# A minibinder against an AfsR/SARP family regulator

The target was an AfsR/SARP family transcriptional regulator from actinomycetes, possibly a single domain of the full protein. The site centered on a leucine-rich helix end and the loop following it, flanked by polar and charged residues.

Target sequence: MPEWSDNEWVLIEQEQYHQLRLYALEAMARRLTAAGRHGEAVAAALSAVRAEPLRESAHRVLIDAHLAAGNRAAAQRQYEQCRRILLDELGLEPSDTLRRLVPHPTTR

Starting binder, 82 residues: MKKEVEEIVEEFIKVAREAGINVDALEKRLERIIETGDEPETKVLRAMLNALGYYMENGEITSEQFNKLREAIEKLIKLLEQ

The two are predicted to dock like this:
Amino acid sequence: MPEWSDNEWVLIEQEQYHQLRLYALEAMARRLTAAGRHGEAVAAALSAVRAEPLRESAHRVLIDAHLAAGNRAAAQRQYEQCRRILLDELGLEPSDTLRRLVPHPTTR
Amino acid sequence: MKKEVEEIVEEFIKVAREAGINVDALEKRLERIIETGDEPETKVLRAMLNALGYYMENGEITSEQFNKLREAIEKLIKLLEQ
């Protein structure tokens, strides 16, 4: 057996747990949005964004929750926050899928 | 700056542009790395792979395009971890 340190095994399990947690938070946010429980949907989605700010799907469920609550301003602000983080950290724009969820000034 | 890094970055940008990804900020970020010699943390490069994977999940790039981009980033990670 290769000499896997305890640290390597812990890191693999932490990453799997991290992904499961993100999946669960996003799924919960989507269900709460569909149920009209907007405050709870926002809270779950915000937890996903805080856990992984570079994960566009977490921002997606938060934007959806705001839109379902009729809060277009919050949805727009969340999109702009996602865009700023992705550009600053990765040099990437959000997907067209995310961009189309909200109105924004057209960049030429 | 290493010629290998420049070649990988040029290929990455070419594939990304062909795939329809907006490369303006990405190109500037990668050019800064080449010019300054400041290497990005491999953590940042792995986050970039995850973001590109989301593009593929949404159908905005193909799996073939994603695989080409992934291969380029993985080469960069290997060079930086030497």

All structures and effects on binding were computed, and none was tested experimentally.

The binder's second helix lay against target Asp88 to Gly91. Its third helix covered target Leu90 and Leu92 and led into a loop beside target Ser95 to Thr97. Each variant was compared with the parent sequence, the best design at that point, and its mutations were discarded unless noted.

## The third helix and its following loop

Isoleucine in place of binder Glu60 was predicted to be strongly deleterious. The glutamate had rested against target Ser95 and Asp96 and hydrogen-bonded to Asp96 and Thr97, whereas the variant had no reliable docked structure. A branched hydrocarbon probably suited this polar edge poorly.

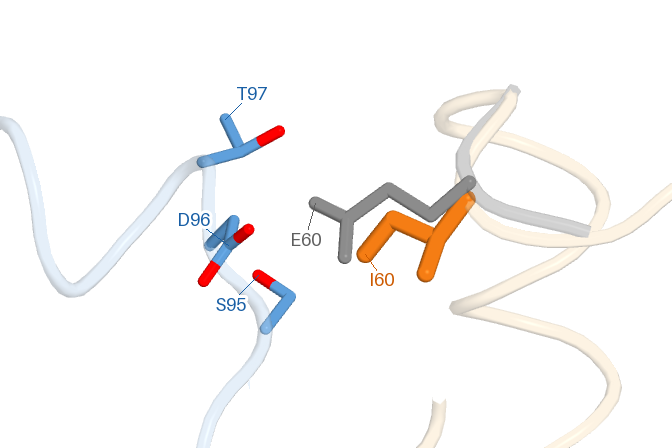
Isoleucine (orange) in place of Glu60 (gray), overlaid on the parent pose, with target Ser95, Asp96 and Thr97 (blue). Each close-up shows one of several predicted models, with close polar atoms joined by dashes; some don't hold up in repeat predictions, and the text doesn't count them.

With glutamate in place of binder Tyr54, predicted binding was improved, and the mutation entered the parent sequence. The tyrosine had simply leaned on target Glu56 and Ser57; the glutamate hydrogen-bonded to the backbone of both. A carboxylate can accept bonds from backbone amides, which may have outweighed repulsion from target Glu56.

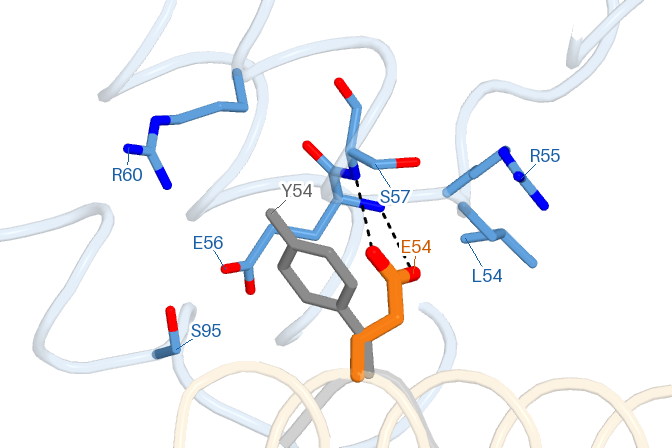
Glutamate in place of Tyr54, with target Glu56, Ser57 and Arg60.

Alanine in place of binder Leu52 was expected to hurt greatly. The leucine had touched target Leu92, and without it no dependable complex emerged. A methyl group was presumably too small to fill the space, either at the interface or within the binder.

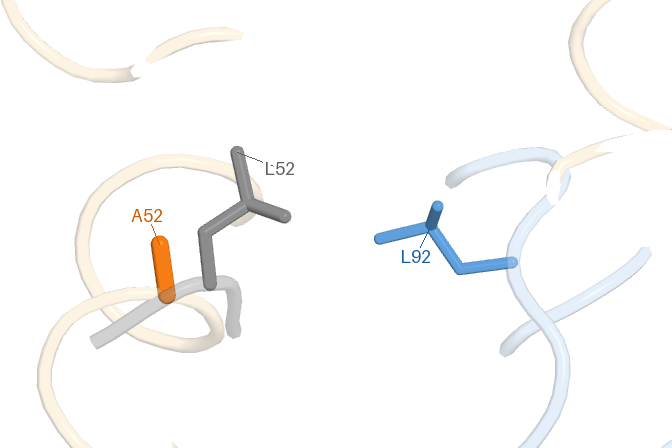
Alanine in place of Leu52, with target Leu92.

Leucine in place of binder Ala51 was computed to be favorable and was kept. The alanine had only grazed target Leu90 and Leu92, while the leucine reached Glu56, Leu86 and Leu92, apparently filling a largely hydrophobic gap. Binder Ala47 gained contact with target Leu54, and binder Met48 replaced Leu52 against target Leu92. Binder Glu54 lost its bond to the target Glu56 backbone.

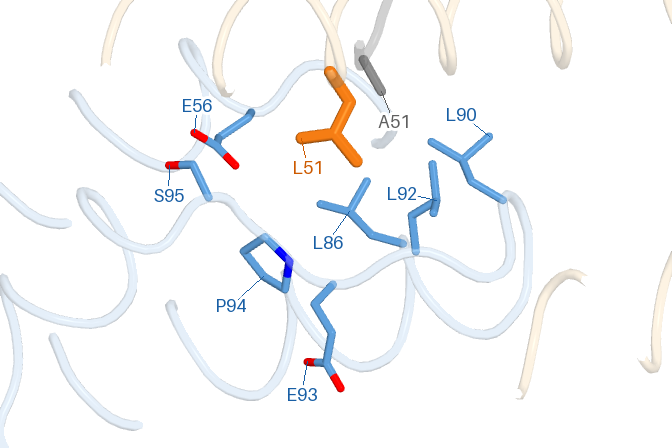
Leucine in place of Ala51, with target Glu56, Leu86 and Leu92.

Predicted binding was reduced by aspartate in place of binder Glu60. The shorter acid bonded to target Asp96 and Thr97 but no longer touched Ser95 or the Thr97 backbone, and binder Asn58 lost its bond to target Thr97. The loop may have accommodated a long, flexible side chain more easily.

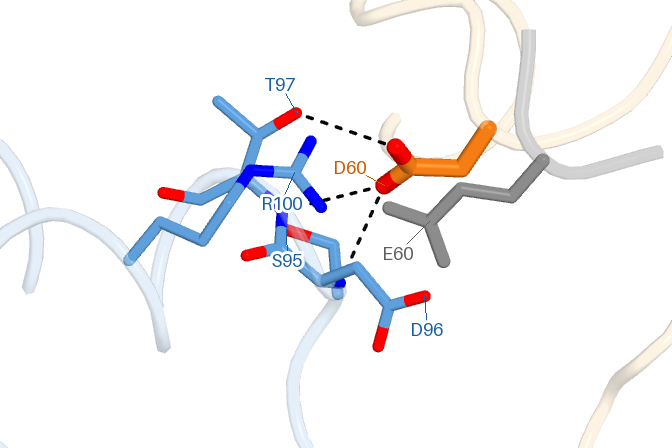
Aspartate in place of Glu60, with target Ser95, Asp96 and Thr97.

## Both flanks of the target loop

One variant combined four binder mutations: leucine in place of Ala25, asparagine in place of Arg29, phenylalanine in place of Ala47 and leucine in place of Glu60. It was computed to be highly unfavorable, and its placement was uncertain. The alanines had sat against target Gly91, Leu54 and Leu90, and the arginine had bonded to the target Asp88 and Glu89 backbone. Crowding or another hydrophobe at position 60 could have been responsible, but the effects were inseparable.

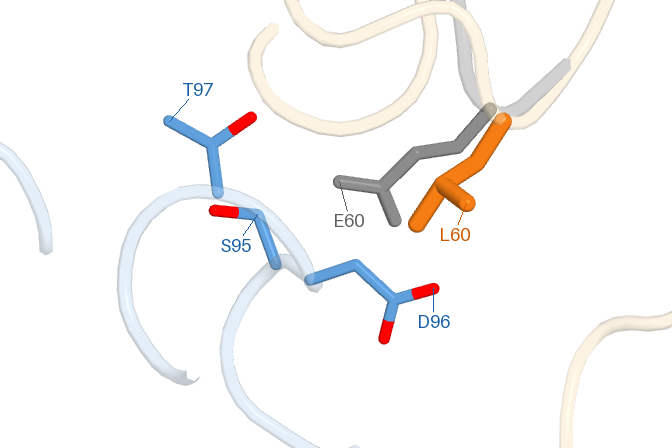
Leucine in place of Glu60, overlaid on the parent pose, with target Ser95, Asp96 and Thr97.

Phenylalanine in place of binder Asn22 was predicted to be neutral. The asparagine had brushed target Gly91 to Glu93, and the ring only skimmed Gly91, suggesting a peripheral position.

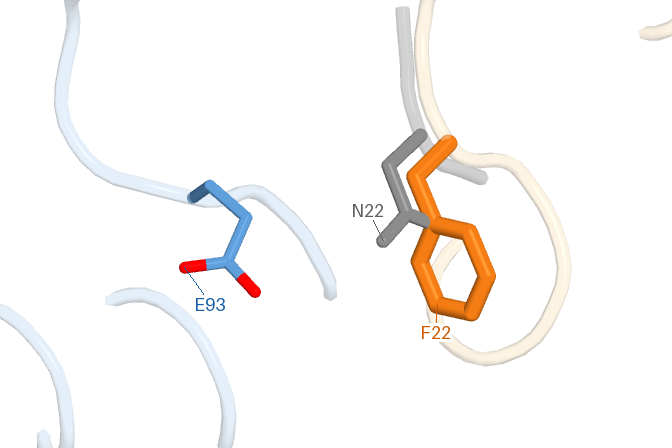
Phenylalanine in place of Asn22, with target Glu93.

The next variant had glutamine in place of binder Asn22, lysine in place of Leu26, phenylalanine in place of Tyr55 and glutamine in place of Glu60. Predicted binding was sharply reduced, with no trustworthy binding mode. The mutations spanned the contacts from target Gly91 to Thr97. A charge replacing the leucine beside target Gly91 was one plausible cause, though it was not isolated.

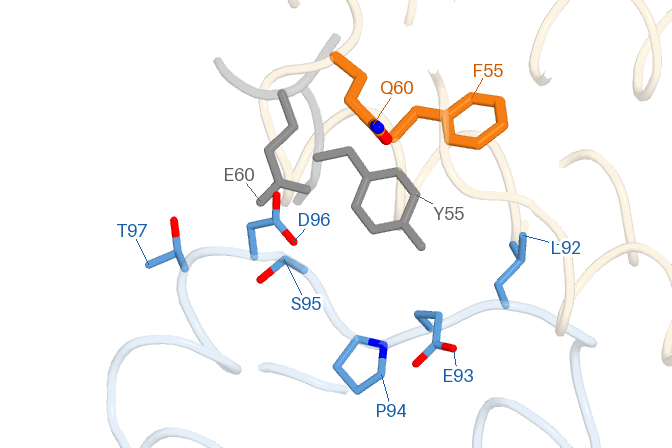
Glutamine in place of Glu60 and phenylalanine in place of Tyr55, overlaid on the parent pose, with target Leu92 to Thr97.

Alone, phenylalanine in place of binder Tyr55 left predicted binding essentially unchanged. The hydrogen bond to the target Glu93 backbone disappeared, but the ring stayed on Ser95 and added Pro94. The hydroxyl therefore seemed dispensable.

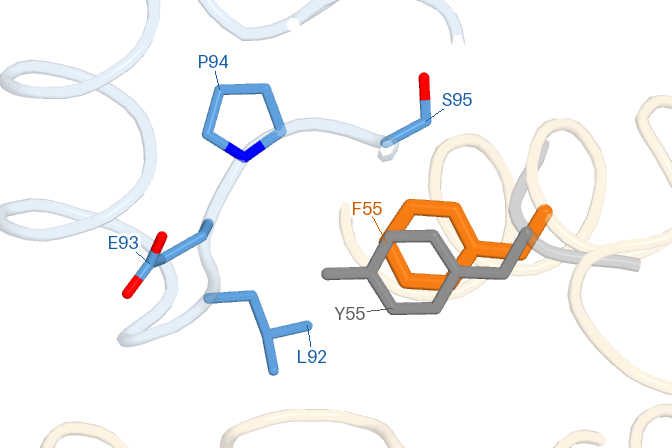
Phenylalanine in place of Tyr55, with target Glu93, Pro94 and Ser95.

Arginine in place of binder Leu26 was predicted to be severely deleterious. The leucine had nestled against target Gly91, joined to it by a hydrogen bond between backbones. The arginine touched target Leu90 and Gly91 and bonded to the Leu90 backbone, but the original bond was gone. That loss, or a partly buried charge, may explain the result.

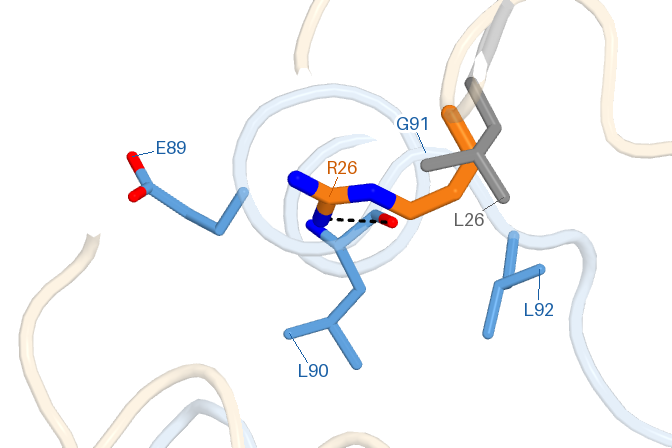
Arginine in place of Leu26, with target Leu90 and Gly91.

Leucine in place of binder Tyr55 was expected neither to help nor to hurt. It gave up the bond to target Glu93 and still covered Ser95, implying that nonpolar bulk sufficed without a ring.

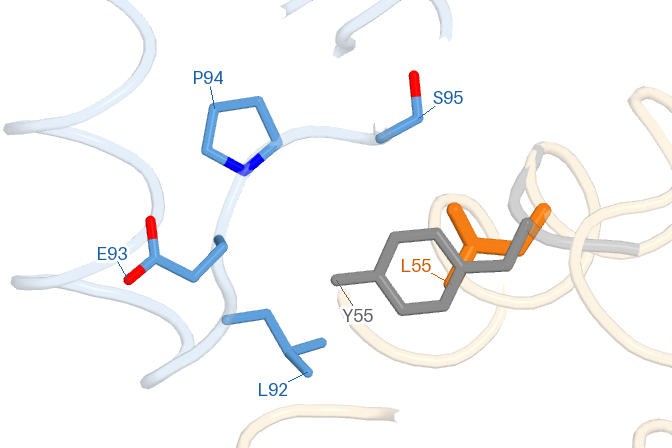
Leucine in place of Tyr55, with target Glu93 and Ser95.

Lysine in place of binder Glu60 was computed to be roughly neutral, although it kept none of the glutamate's steady contacts with target Ser95 to Thr97. Relief of repulsion from target Asp96 may have compensated. Contacts alone did not explain why lysine was tolerated when isoleucine and aspartate were not.

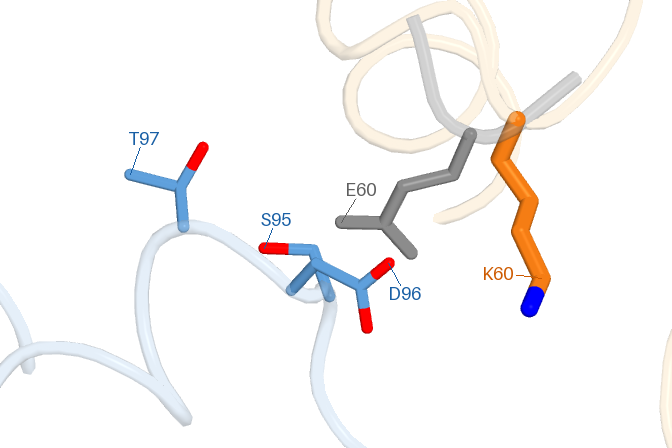
Lysine in place of Glu60, with target Ser95, Asp96 and Thr97.

Asparagine in place of binder Arg29, glutamate in place of Asp38, arginine in place of Lys43 and glutamine in place of Glu60 were together predicted to be beneficial. All four entered the parent sequence. Binder Gln60 kept contact with target Ser95 and the bond to the Asp96 backbone, without opposing Asp96 in charge. Binder Asn29 lost the arginine's hydrogen bonds, Arg43 only grazed target Leu54, and Glu38 made no lasting contact. Reduced repulsion was a reasonable explanation, but no single mutation could be credited.

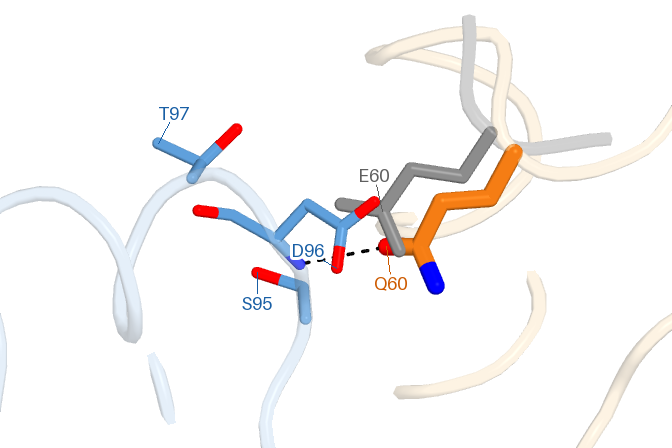
Glutamine in place of Glu60, with target Ser95, Asp96 and Thr97.

## The leucine patch and its charged border

Predicted binding was about the same with phenylalanine in place of binder Leu52. The ring met target Leu92, which the leucine by then scarcely reached. Either large hydrophobe apparently supplied the bulk that alanine had lacked.

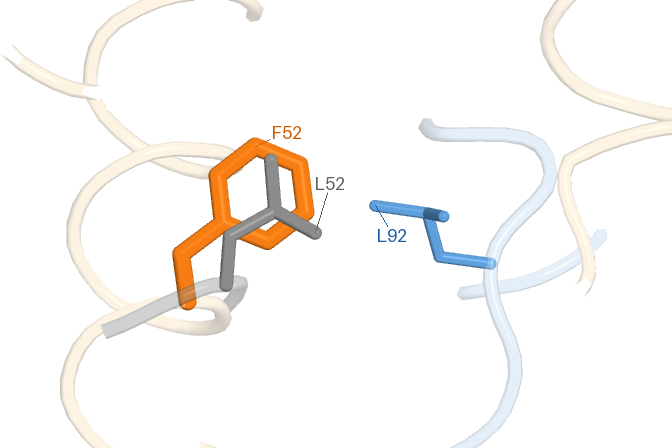
Phenylalanine in place of Leu52, with target Leu92.

Isoleucine in place of binder Met48 was predicted to be neutral. Both lay against target Leu90 and Leu92, consistent with a patch that accepted different nonpolar shapes.

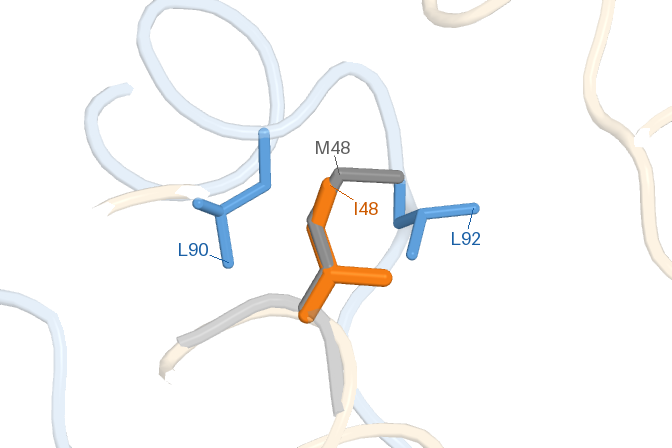
Isoleucine in place of Met48, with target Leu90 and Leu92.

Threonine in place of binder Val44 made little difference to predicted binding. These similarly shaped residues both made only glancing contact with target Glu89 and Leu90.

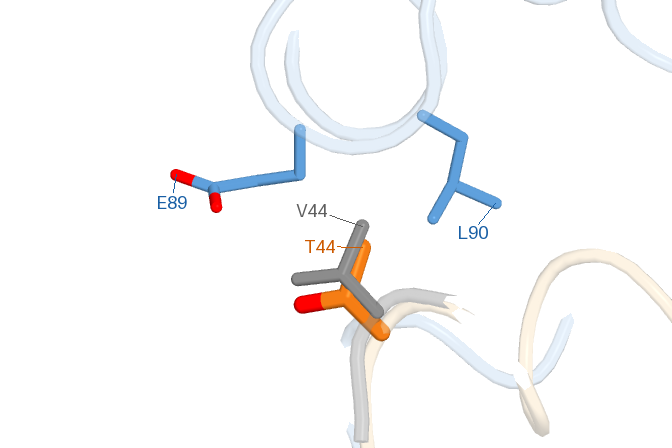
Threonine in place of Val44, with target Glu89 and Leu90.

With aspartate in place of binder Glu54, predicted binding was effectively unchanged. In this parent the glutamate formed a salt bridge with target Arg60. The aspartate lost it and remained near target Glu56, so the bridge seemed to contribute little. The backbone bond between binder Leu26 and target Gly91 also lapsed, suggesting that it too was expendable.

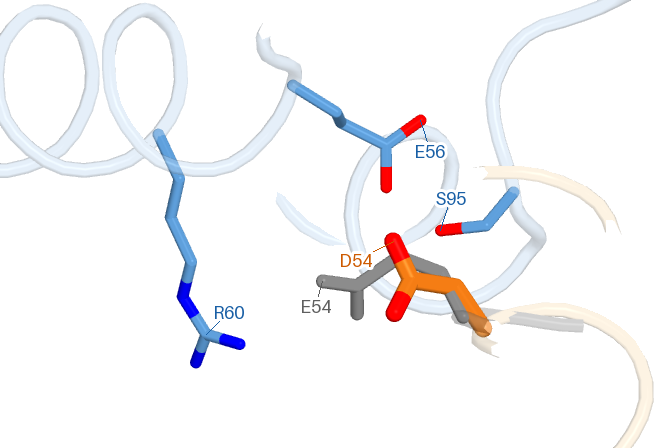
Aspartate in place of Glu54, with target Glu56 and Arg60.

Lysine in place of binder Leu26, phenylalanine in place of Leu52, arginine in place of Glu54 and phenylalanine in place of Tyr55 were jointly expected to hurt badly. No credible complex was obtained. Each phenylalanine had been tolerated alone, casting suspicion on the new positive charges near target Gly91 and Arg60, without distinguishing between them.

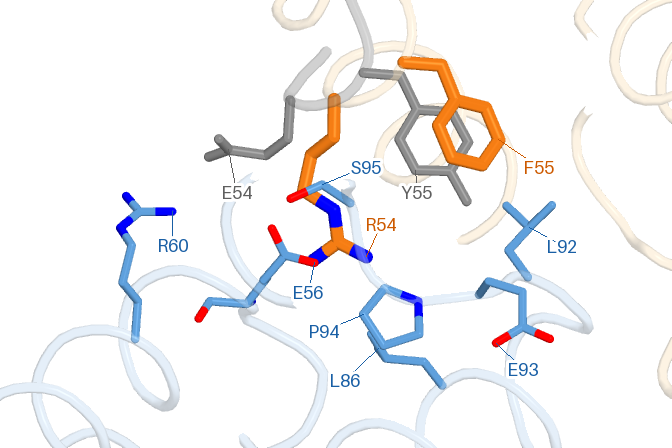
Arginine in place of Glu54 and phenylalanine in place of Tyr55, overlaid on the parent pose, with target Glu56, Arg60 and Ser95.

## The whole interface

The best design carried Asn29, Glu38, Arg43, Leu51, Glu54 and Gln60. Its predicted binding was greatly improved over the start, and its interface was modeled with confidence.

Final sequence: MKKEVEEIVEEFIKVAREAGINVDALEKNLERIIETGEEPETRVLRAMLNLLGEYMENGQITSEQFNKLREAIEKLIKLLEQ

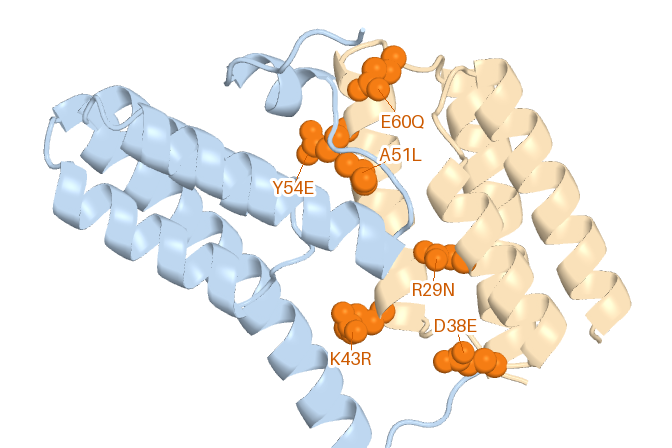
The final complex, with the target pale blue, the binder pale orange and the mutated side chains as orange spheres.

The predictions favored a hydrophobic center on target Leu86, Leu90 and Leu92, built from leucine at binder position 51, methionine or isoleucine at 48, and leucine or phenylalanine at 52. Binder Ala25 and Leu26 covered target Gly91, and binder Ala47 met target Leu54 and Leu90.

Around this center, the models favored an acid at binder position 54, near target Ser57 and Arg60, and accepted tyrosine, phenylalanine or leucine at 55. Binder Asn58 bonded to target Thr97, and position 60 preferred a long polar side chain, glutamine in the best design. The predictions argued against a positive charge at binder position 26, alanine at 52, and aspartate or a branched hydrophobe at 60.